# Substitutions in a nanobody against a Bacillaceae cytosolic protein

The starting design was a 120-residue nanobody (VHH) that had no reliable modelled position on its target, a cytosolic protein from Bacillaceae. All structures and binding outcomes here were predicted by computation, and none was measured in an assay.

Target sequence: MVQSAADFVAHWVPERFVSLTSSFYSESKTIQELWKVVRQCNKTTNFSTGDKAFTKDQELTIGLKAIKEFVMKIKSGATMNKGKFAYFNGIVNNLMDKFYFDSEFMGA

Starting nanobody: QVQLQESGGGLVQAGGSLRLSCAASGSVSIFVNSGWYRQAPGKQRELLASITSGGRTNYADSVKDRFTISRDNAKNTVYLQINSLKPEDTAVYYCNSWAFSSGSPLREYWGQGTQVTVSS

This is the structural model for those sequences.
Amino acid sequence: MVQSAADFVAHWVPERFVSLTSSFYSESKTIQELWKVVRQCNKTTNFSTGDKAFTKDQELTIGLKAIKEFVMKIKSGATMNKGKFAYFNGIVNNLMDKFYFDSEFMGA
Amino acid sequence: QVQLQESGGGLVQAGGSLRLSCAASGSVSIFVNSGWYRQAPGKQRELLASITSGGRTNYADSVKDRFTISRDNAKNTVYLQINSLKPEDTAVYYCNSWAFSSGSPLREYWGQGTQVTVSS
Repeated sequence: MVQSAADFVAHWVPERFVSLTSSFYSESKTIQELWKVVRQCNKTTNFSTGDKAFTKDQELTIGLKAIKEFVMKIKSGATMNKGKFAYFNGIVNNLMDKFYFDSEFMGA
Repeated sequence: QVQLQESGGGLVQAGGSLRLSCAASGSVSIFVNSGWYRQAPGKQRELLASITSGGRTNYADSVKDRFTISRDNAKNTVYLQINSLKPEDTAVYYCNSWAFSSGSPLREYWGQGTQVTVSS
């Protein structure tokens, strides 16, 4: 059987993110770069404790939602003047800003 | 090739203020995450403040009441306003950014640093 691009994605990218994203992108490097955006958006949270604002599971949930929104924007013909990664970065930040103050999502 | 350039450092009397700037040159698509660090002689480099492209900020407790990080997305420039300066703030100040450039994957970039010296 021909292996998919997902088989070449580094192990530090969550399997569920790879599975969903590989339905839309054939290049493993693209999938890895999209996940790096999610990770970097989560890195600037709480300096006092060094903790990220979102847990590993919350980070993954946001990443999955961001990919779904990203694909919908592409299908609707959205203009991506600074390129796809810059656009995806905007989606991730918007979702993180939204969910950071959502007590049901944060489990408070 | 992306290069970060700090400016705005110098000699200032205690109680004074400086505004540090970090400008990017080259084909930067977007800064995903930016920060300011400092390193005094004989000390470890410490993170002072960070900002995302969406404007979410965080600060080290030691500086949160005196330092303000900001950005100008149109200019791809990150600023650090440093107020009420004390001799212990004397250090080399570095900016750091994770950014996409044209044709490149997401990478970490550092400036060469700008000296801040606070006299008593």

Residues are numbered sequentially along each chain, not by an antibody scheme. Every substitution was made in the nanobody, and each step was compared with the working design, the best one up to that point.

## Step 1: Proline in place of Ser29

According to the structural model, proline in place of Ser29 in CDR1 decreased binding to the target. Proline restricts the backbone, which may not have suited this loop, but neither version docked convincingly, so no contact explained the result. The starting design was kept.

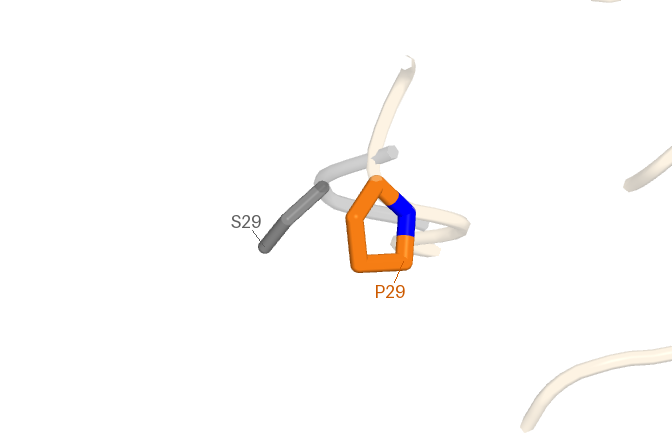
Proline in place of Ser29, with the old binder overlaid on the new pose; close-ups show old side chains in gray, new ones in orange and target residues in blue, though none is near enough here. Here and below, any dashes link polar atoms that lie close in one sampled model; only those that persist from model to model count as bonds in the text.

## Step 2: Glutamate in place of Ile30

Glutamate in place of Ile30 in CDR1 seemed to leave predicted affinity about the same. The variant did settle on the target, where the glutamate formed a salt bridge with Lys82, lay against Ala86 and hydrogen-bonded to Asn89. These plausible contacts brought no clear gain, and isoleucine stayed.

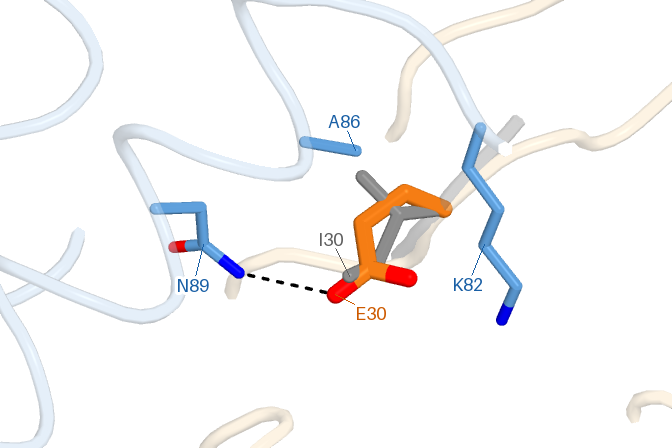
Glutamate in place of Ile30, with the target's Lys82, Ala86 and Asn89.

## Step 3: Aspartate in place of Asn33

Checked in silico, aspartate in place of Asn33 in CDR1 looked like an upgrade. The previously unsettled nanobody took up a defined pose, with the aspartate packed against the target's Gln40 and Lys43, hydrogen-bonding to the first and forming a salt bridge with the second. Aspartate has nearly the shape of asparagine, so its negative charge was the likely benefit. This became the working design.

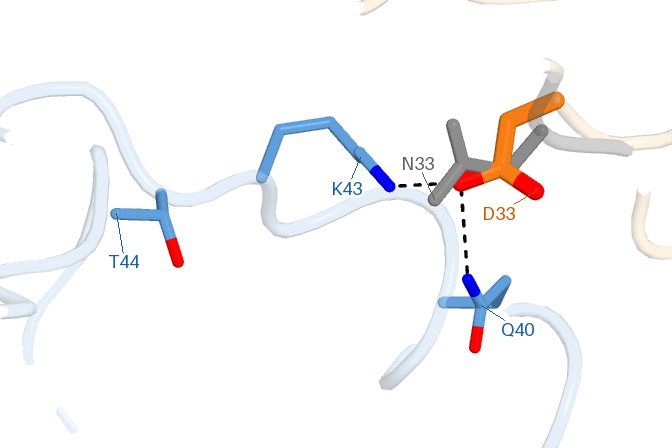
Aspartate in place of Asn33, with the target's Gln40, Lys43 and Thr44.

## Step 4: Aspartate in place of Gly103

The model predicted that aspartate in place of Gly103 in CDR3 greatly decreased binding. The glycine had made no lasting contact with the target, yet the variant lost its defined pose. The contacts offered no explanation, and the substitution was set aside.

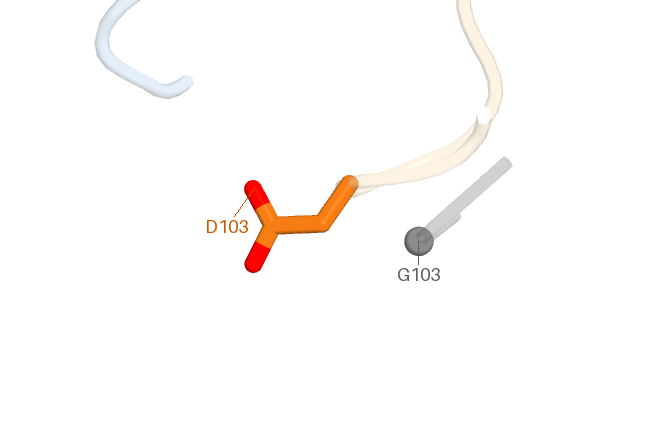
Aspartate in place of Gly103, overlaid on the earlier design's pose, with no target residue near enough to draw.

## Step 5: Arginine in place of Ile30

Arginine in place of Ile30 seemed to diminish predicted affinity sharply. In the working design, this isoleucine rested on the target's Ala86; with arginine, the docking became uncertain. Glutamate here had been tolerated in the starting design and had paired with the target's Lys82, so a positive charge near that lysine may have been the difficulty. Isoleucine was retained.

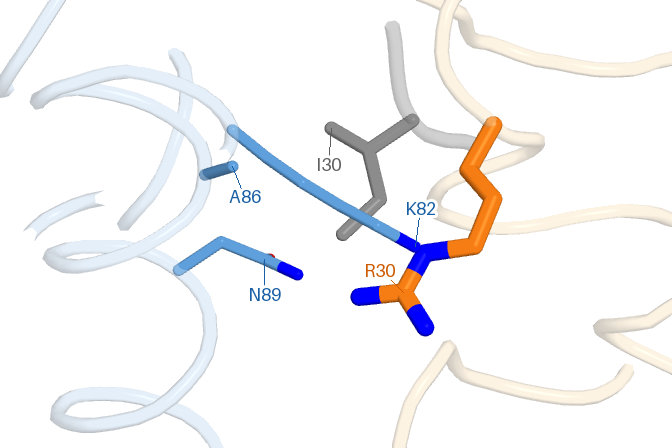
Arginine in place of Ile30, overlaid on the earlier design's pose, with the target's Lys82, Ala86 and Asn89.

## Step 6: Isoleucine in place of Val32

In silico, isoleucine in place of Val32 in CDR1 looked like a large downgrade. The valine had packed against the target's Gln40 and Asn89, and the variant had no dependable pose. The contacts did not reveal why one extra carbon mattered so much in this sequence. Valine stayed.

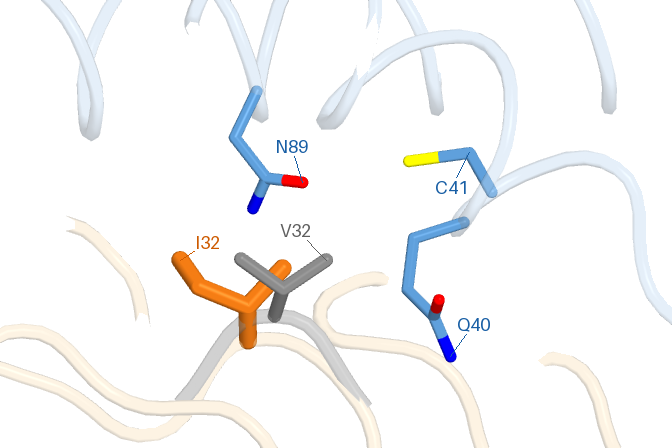
Isoleucine in place of Val32, overlaid on the earlier design's pose, with the target's Gln40, Cys41 and Asn89.

## Step 7: Glutamate in place of Pro105

According to the structural model, glutamate in place of Pro105 in CDR3 increased binding. The proline had lain against the target's Lys29 and Glu33, whereas the glutamate formed a salt bridge with that lysine. The nanobody's neighbouring Ser104 also came to rest on the target's Phe85. Charge pairing probably helped, perhaps along with a freer backbone. The glutamate joined Asp33 in the working design.

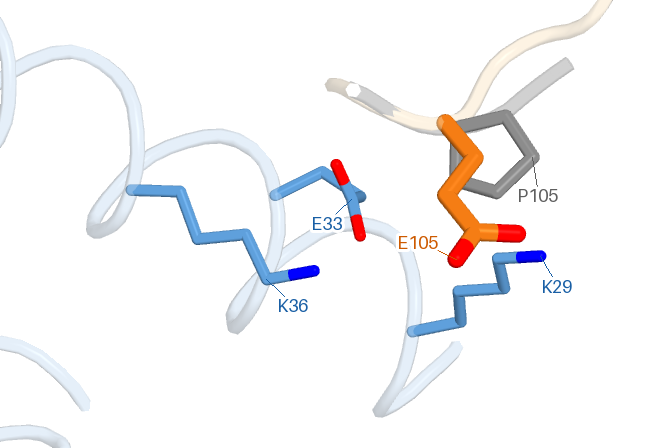
Glutamate in place of Pro105, with the target's Lys29, Glu33 and Lys36.

## Step 8: Phenylalanine in place of Tyr59

Phenylalanine in place of Tyr59 in CDR2 seemed to leave predicted affinity intact. Either ring only grazed the target's Phe47, suggesting that the tyrosine hydroxyl contributed little. Elsewhere, the nanobody's Glu105 came up against the target's like-charged Glu33. The substitution was not carried forward.

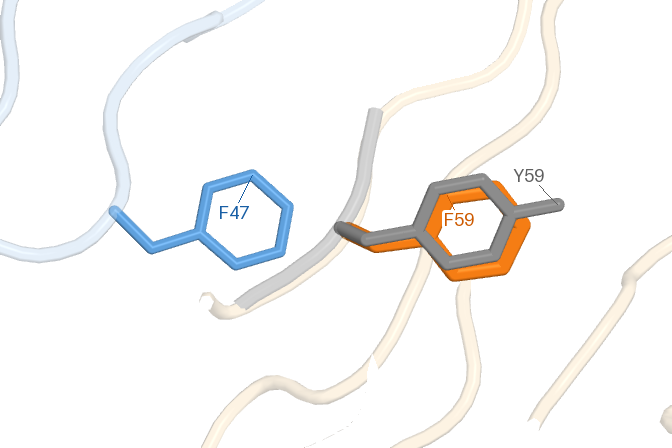
Phenylalanine in place of Tyr59, with the target's Phe47.

## Step 9: Leucine in place of Arg56

Checked in silico, leucine in place of Arg56 in CDR2 looked like a severe downgrade. The arginine had formed a salt bridge with the target's Asp97, which a shorter, uncharged leucine cannot do. The variant no longer docked reliably, suggesting that this charge pair helped anchor the loop. Arginine was kept.

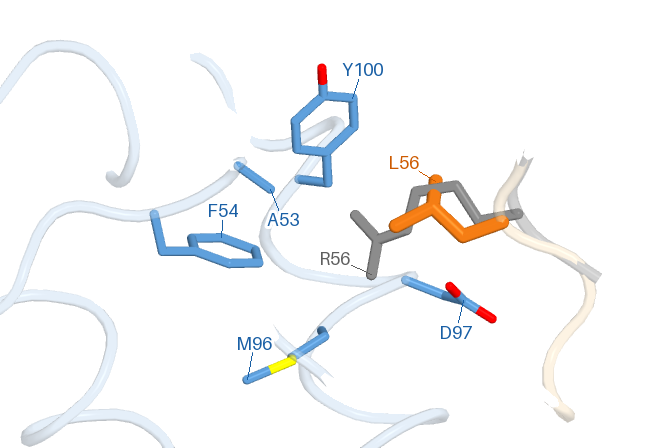
Leucine in place of Arg56, overlaid on the earlier design's pose, with the target's Met96, Asp97 and Tyr100.

## Step 10: Histidine in place of Val32

In the model, histidine in place of Val32 greatly decreased binding. The valine's packing against the target's Gln40 and Asn89 gave way to an uncertain pose. A flat, polar ring may have fitted poorly where a branched aliphatic side chain had sat. The working design was unchanged.

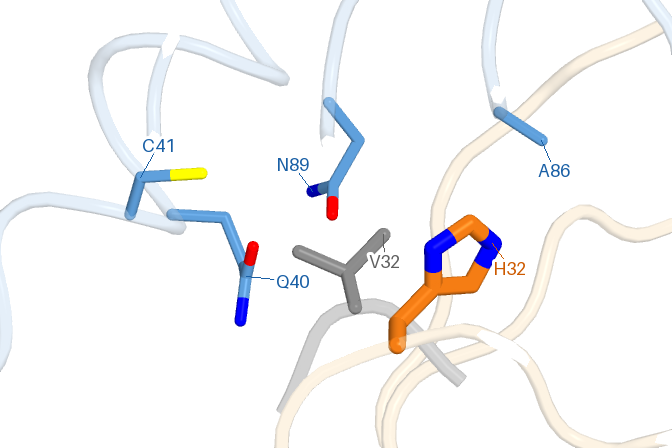
Histidine in place of Val32, with the target's Gln40, Cys41, Ala86 and Asn89.

## Step 11: Substitutions at Arg56, Asn58, Phe100 and Glu105

Glutamate in place of Arg56, threonine in place of Asn58, and tryptophan in place of both Phe100 and Glu105 together seemed to diminish predicted affinity steeply. No convincing pose remained.

On the target, Arg56 had paired with Asp97, and Glu105 with Lys29. The nanobody's Asn58 had packed on the target's Thr45 and Phe47, and its Phe100 on the target's Val37 and Phe85. Placing an acid opposite Asp97 was a plausible liability, but the four effects could not be separated. None was kept.

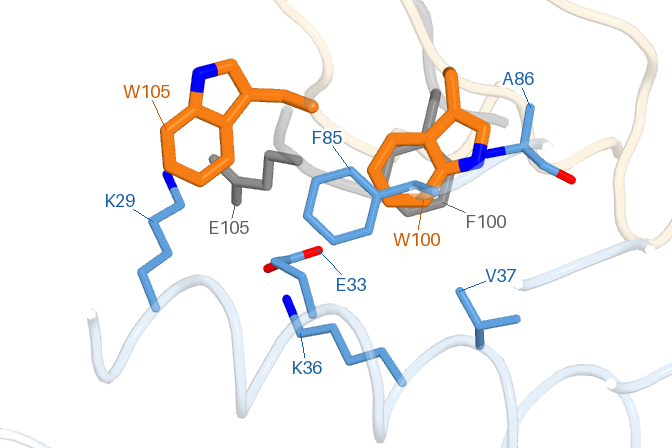
Tryptophan in place of Phe100 and Glu105, overlaid on the earlier design's pose, with the target's Lys29, Glu33, Val37 and Phe85.

## Step 12: Lysine in place of Asn58

Tested in silico, lysine in place of Asn58 in CDR2 looked like a major downgrade. The asparagine had fitted against Thr45 and Phe47 in a target loop, and the variant found no settled position. A long, charged side chain may have been hard to accommodate there. Asparagine stayed.

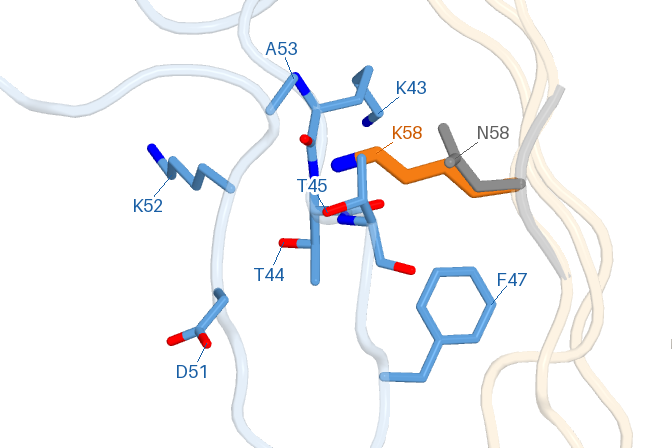
Lysine in place of Asn58, overlaid on the earlier design's pose, with the target's Lys43, Thr45, Phe47 and Asp51.

## Step 13: Leucine in place of Asn58

According to the structural model, leucine in place of Asn58 greatly decreased binding. The fit against the target's Thr45 and Phe47 again gave way to uncertain docking. Because leucine is neutral, charge alone could not explain both results; the site seemed to favor asparagine's compact, polar amide, which was retained.

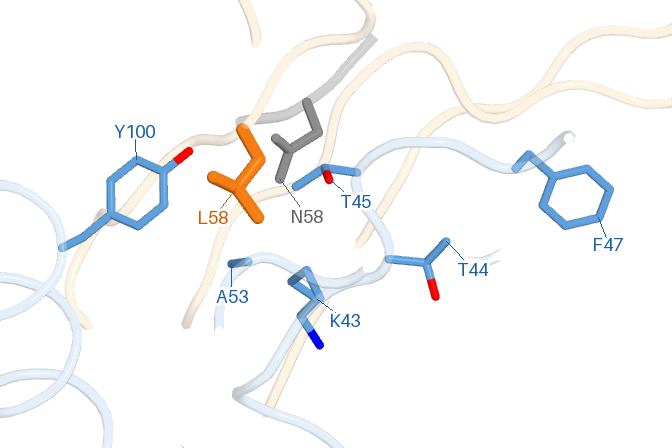
Leucine in place of Asn58, with the target's Lys43, Thr44, Thr45 and Phe47.

## Step 14: Glycine in place of Leu106

Glycine in place of Leu106 in CDR3 seemed to diminish predicted affinity heavily. The leucine had packed on the target's Lys36 and hydrogen-bonded through its backbone to the target's Glu33. Glycine kept neither contact.

The nanobody still docked, but its Val32 lost its packing on the target's Gln40 and Asn89, and its Asp33 lost the hydrogen bond to Gln40. Its Ser29 and Phe100 gained contacts with the target's Lys82 and Asn89 respectively, while its Glu105 approached the target's like-charged Glu33. Leucine apparently helped seat the wider interface, and it was kept.

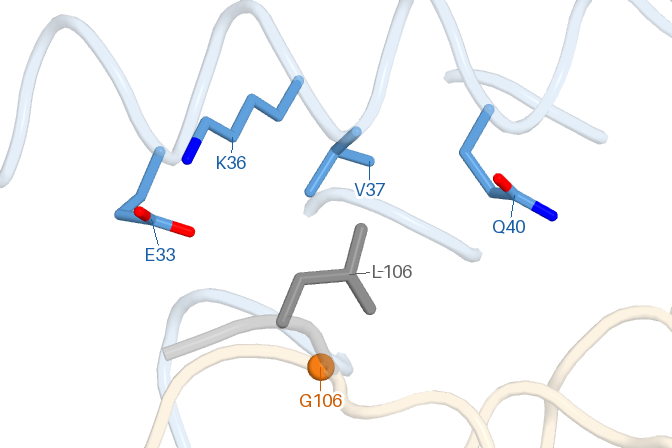
Glycine in place of Leu106, with the target's Glu33, Lys36, Val37 and Gln40.

## Step 15: Substitutions at Ser29, Phe31, Thr52 and Glu105

Checked together in silico, alanine in place of Ser29, asparagine in place of Phe31, serine in place of Thr52 and glutamine in place of Glu105 looked like a large downgrade. The pose became unreliable. The first three had only brushed the target: Ser29 at Lys82, Phe31 at Asn89, and Thr52 at Cys41, Lys43 and Asn93. Glutamine removed the charge that paired with the target's Lys29, a possible cause that this step did not isolate. The set was dropped.

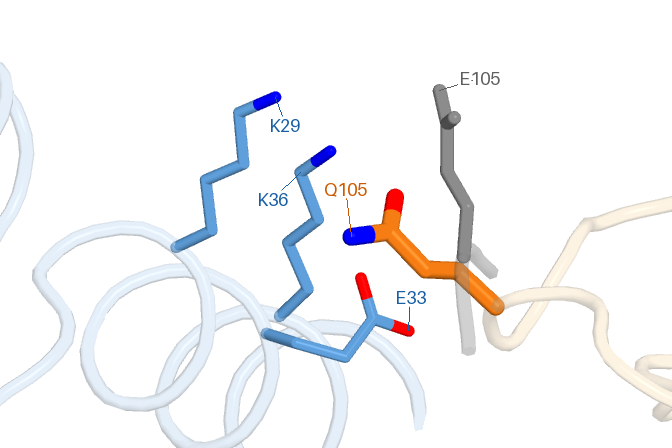
Glutamine in place of Glu105, with the target's Lys29, Glu33 and Lys36.

## Step 16: Histidine in place of Leu106

The model predicted that histidine in place of Leu106 greatly decreased binding. The leucine's contacts with the target's Glu33 and Lys36 gave way to an ill-defined pose. Taken with the glycine result, this suggested a need for aliphatic bulk against the lysine's hydrocarbon stem. Leucine stayed.

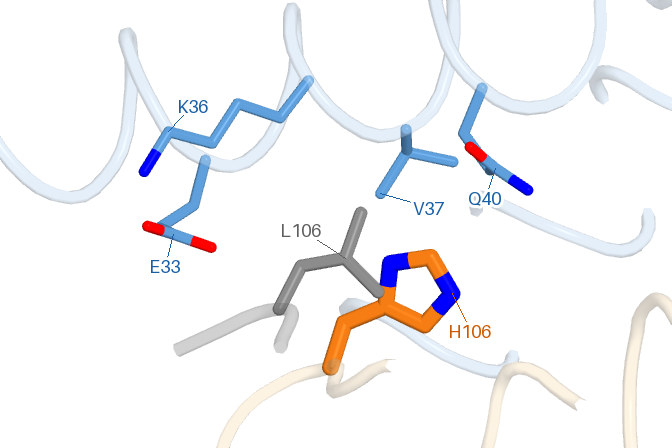
Histidine in place of Leu106, with the target's Glu33, Lys36, Val37 and Gln40.

## Step 17: Substitutions at Ser50, Gly54, Trp98 and Glu105

Glutamine in place of Ser50, Gly54 and Glu105, together with methionine in place of Trp98, seemed to diminish predicted affinity sharply. The variant did not dock dependably. The small Ser50 had skimmed the target's Lys43, Thr44 and Phe47, and Gly54 the target's Asn93 and Asp97, so glutamines may have crowded those spots. The set also removed the tryptophan ring from the target's Gln40 and the charge opposite the target's Lys29. No single cause could be assigned, and none of the four was kept.

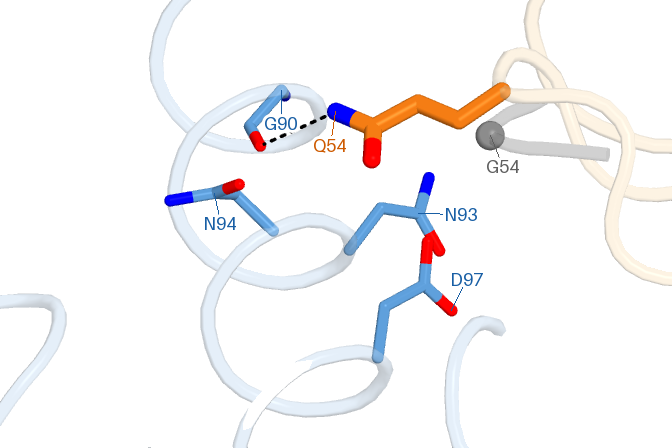
Glutamine in place of Gly54, with the target's Gly90, Asn93, Asn94 and Asp97.

## Step 18: Substitutions at Ser29, Val32, Ala99 and Gly103

Checked together in silico, asparagine in place of Ser29, isoleucine in place of Val32, leucine in place of Ala99 and aspartate in place of Gly103 looked like a large upgrade.

Where serine had grazed the target's Lys82, asparagine hydrogen-bonded to its backbone. Isoleucine kept valine's packing on the target's Gln40 and Asn89. Leucine, like alanine, made no steady target contact. Where glycine had been unengaged, aspartate packed on the target's Gly83 and Lys84, hydrogen-bonded to the backbone of Lys84 and Phe85, and formed a salt bridge with Lys84.

Elsewhere, the nanobody's Leu106 gained a backbone hydrogen bond to the target's Lys36, its Ser104 left the target's Phe85, and its Glu105 neared the target's like-charged Glu33.

The nanobody's Ile32 and Asp103 had each fared far worse alone in an earlier working design, so their effects apparently depended on the surrounding sequence. All four substitutions were carried forward.

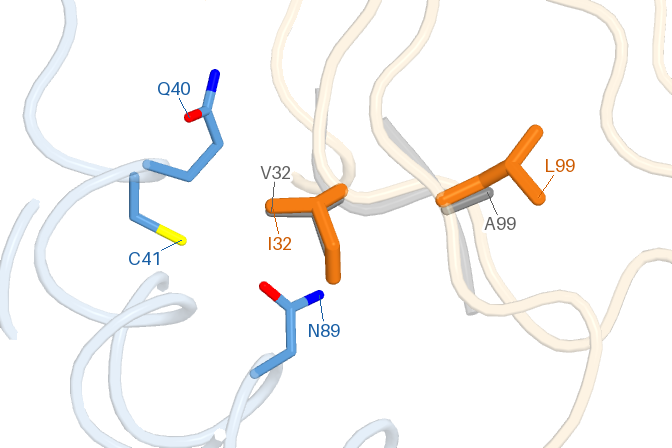
Isoleucine in place of Val32 and leucine in place of Ala99, with the target's Gln40, Cys41 and Asn89.

## Step 19: Glycine in place of Asp103

According to the structural model, glycine in place of Asp103 decreased binding. The reversal removed this position's packing, hydrogen bonds and salt bridge along the target's Gly83 to Phe85. The nanobody's Glu105 no longer sat near the target's Glu33, but any relief did not make up for the loss. This isolated a contribution from the aspartate in this background, and it was kept.

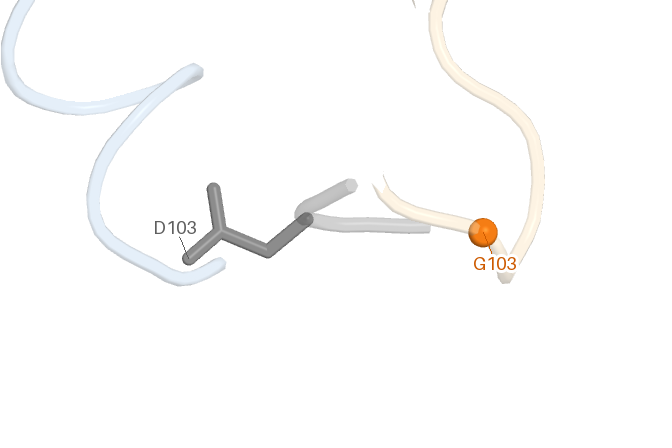
Glycine in place of Asp103, with the old binder overlaid on the new pose and no target residue near enough to draw.

## The final design

The best design was the one from step 18, with far better predicted binding than the start and a confidently modelled interface. It differed from the starting nanobody by Asn29, Ile32, Asp33, Leu99, Asp103 and Glu105.

Final nanobody: QVQLQESGGGLVQAGGSLRLSCAASGSVNIFIDSGWYRQAPGKQRELLASITSGGRTNYADSVKDRFTISRDNAKNTVYLQINSLKPEDTAVYYCNSWLFSSDSELREYWGQGTQVTVSS

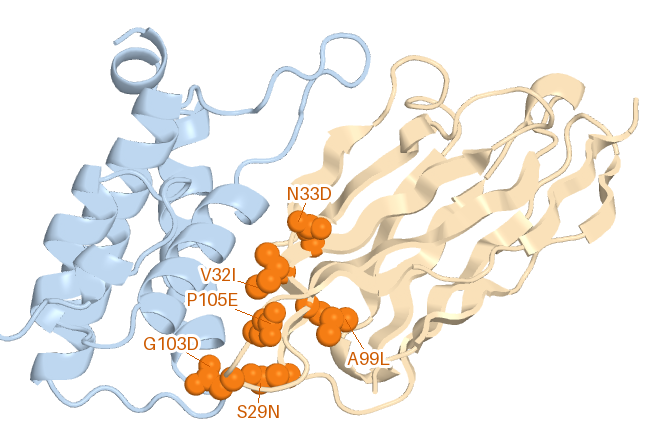
The whole final complex, with the target in pale blue, the binder in pale orange and side chains that differ from the start as orange spheres.

## What this target wants from a binder

The predictions favored complementary charges across a largely helical surface. The nanobody's Asp33, Asp103 and Glu105 paired with the target's Lys43, Lys84 and Lys29 respectively, while its Arg56 paired with the target's Asp97 and packed on the target's Tyr100. Single substitutions supported each of these positions, although Asp103 helped only once other changes were present.

Around those pairs, the models favored closely fitting side chains: aliphatic Ile30 on the target's Ala86, Ile32 on its Gln40 and Asn89, and Leu106 on its Lys36, with the compact, polar Asn58 on its Thr45 and Phe47. Other contacts were not tested singly. The nanobody's aromatic Trp98 lay on the target's Gln40, and its Phe100 on the target's Val37 and Phe85. Its Asn29 hydrogen-bonded to the target's Lys82 backbone, its Ser53 hydrogen-bonded to the target's Asn89 and Asn93, and its framework Leu47 and Ala60 packed on the target's Phe47.

In the nanobody, the predictions argued against proline at 29, arginine at 30, histidine at 32, leucine at 56, lysine or leucine at 58, and glycine or histidine at 106. They favored keeping the charge pairs and close packing intact, and judging each substitution in the sequence that would carry it.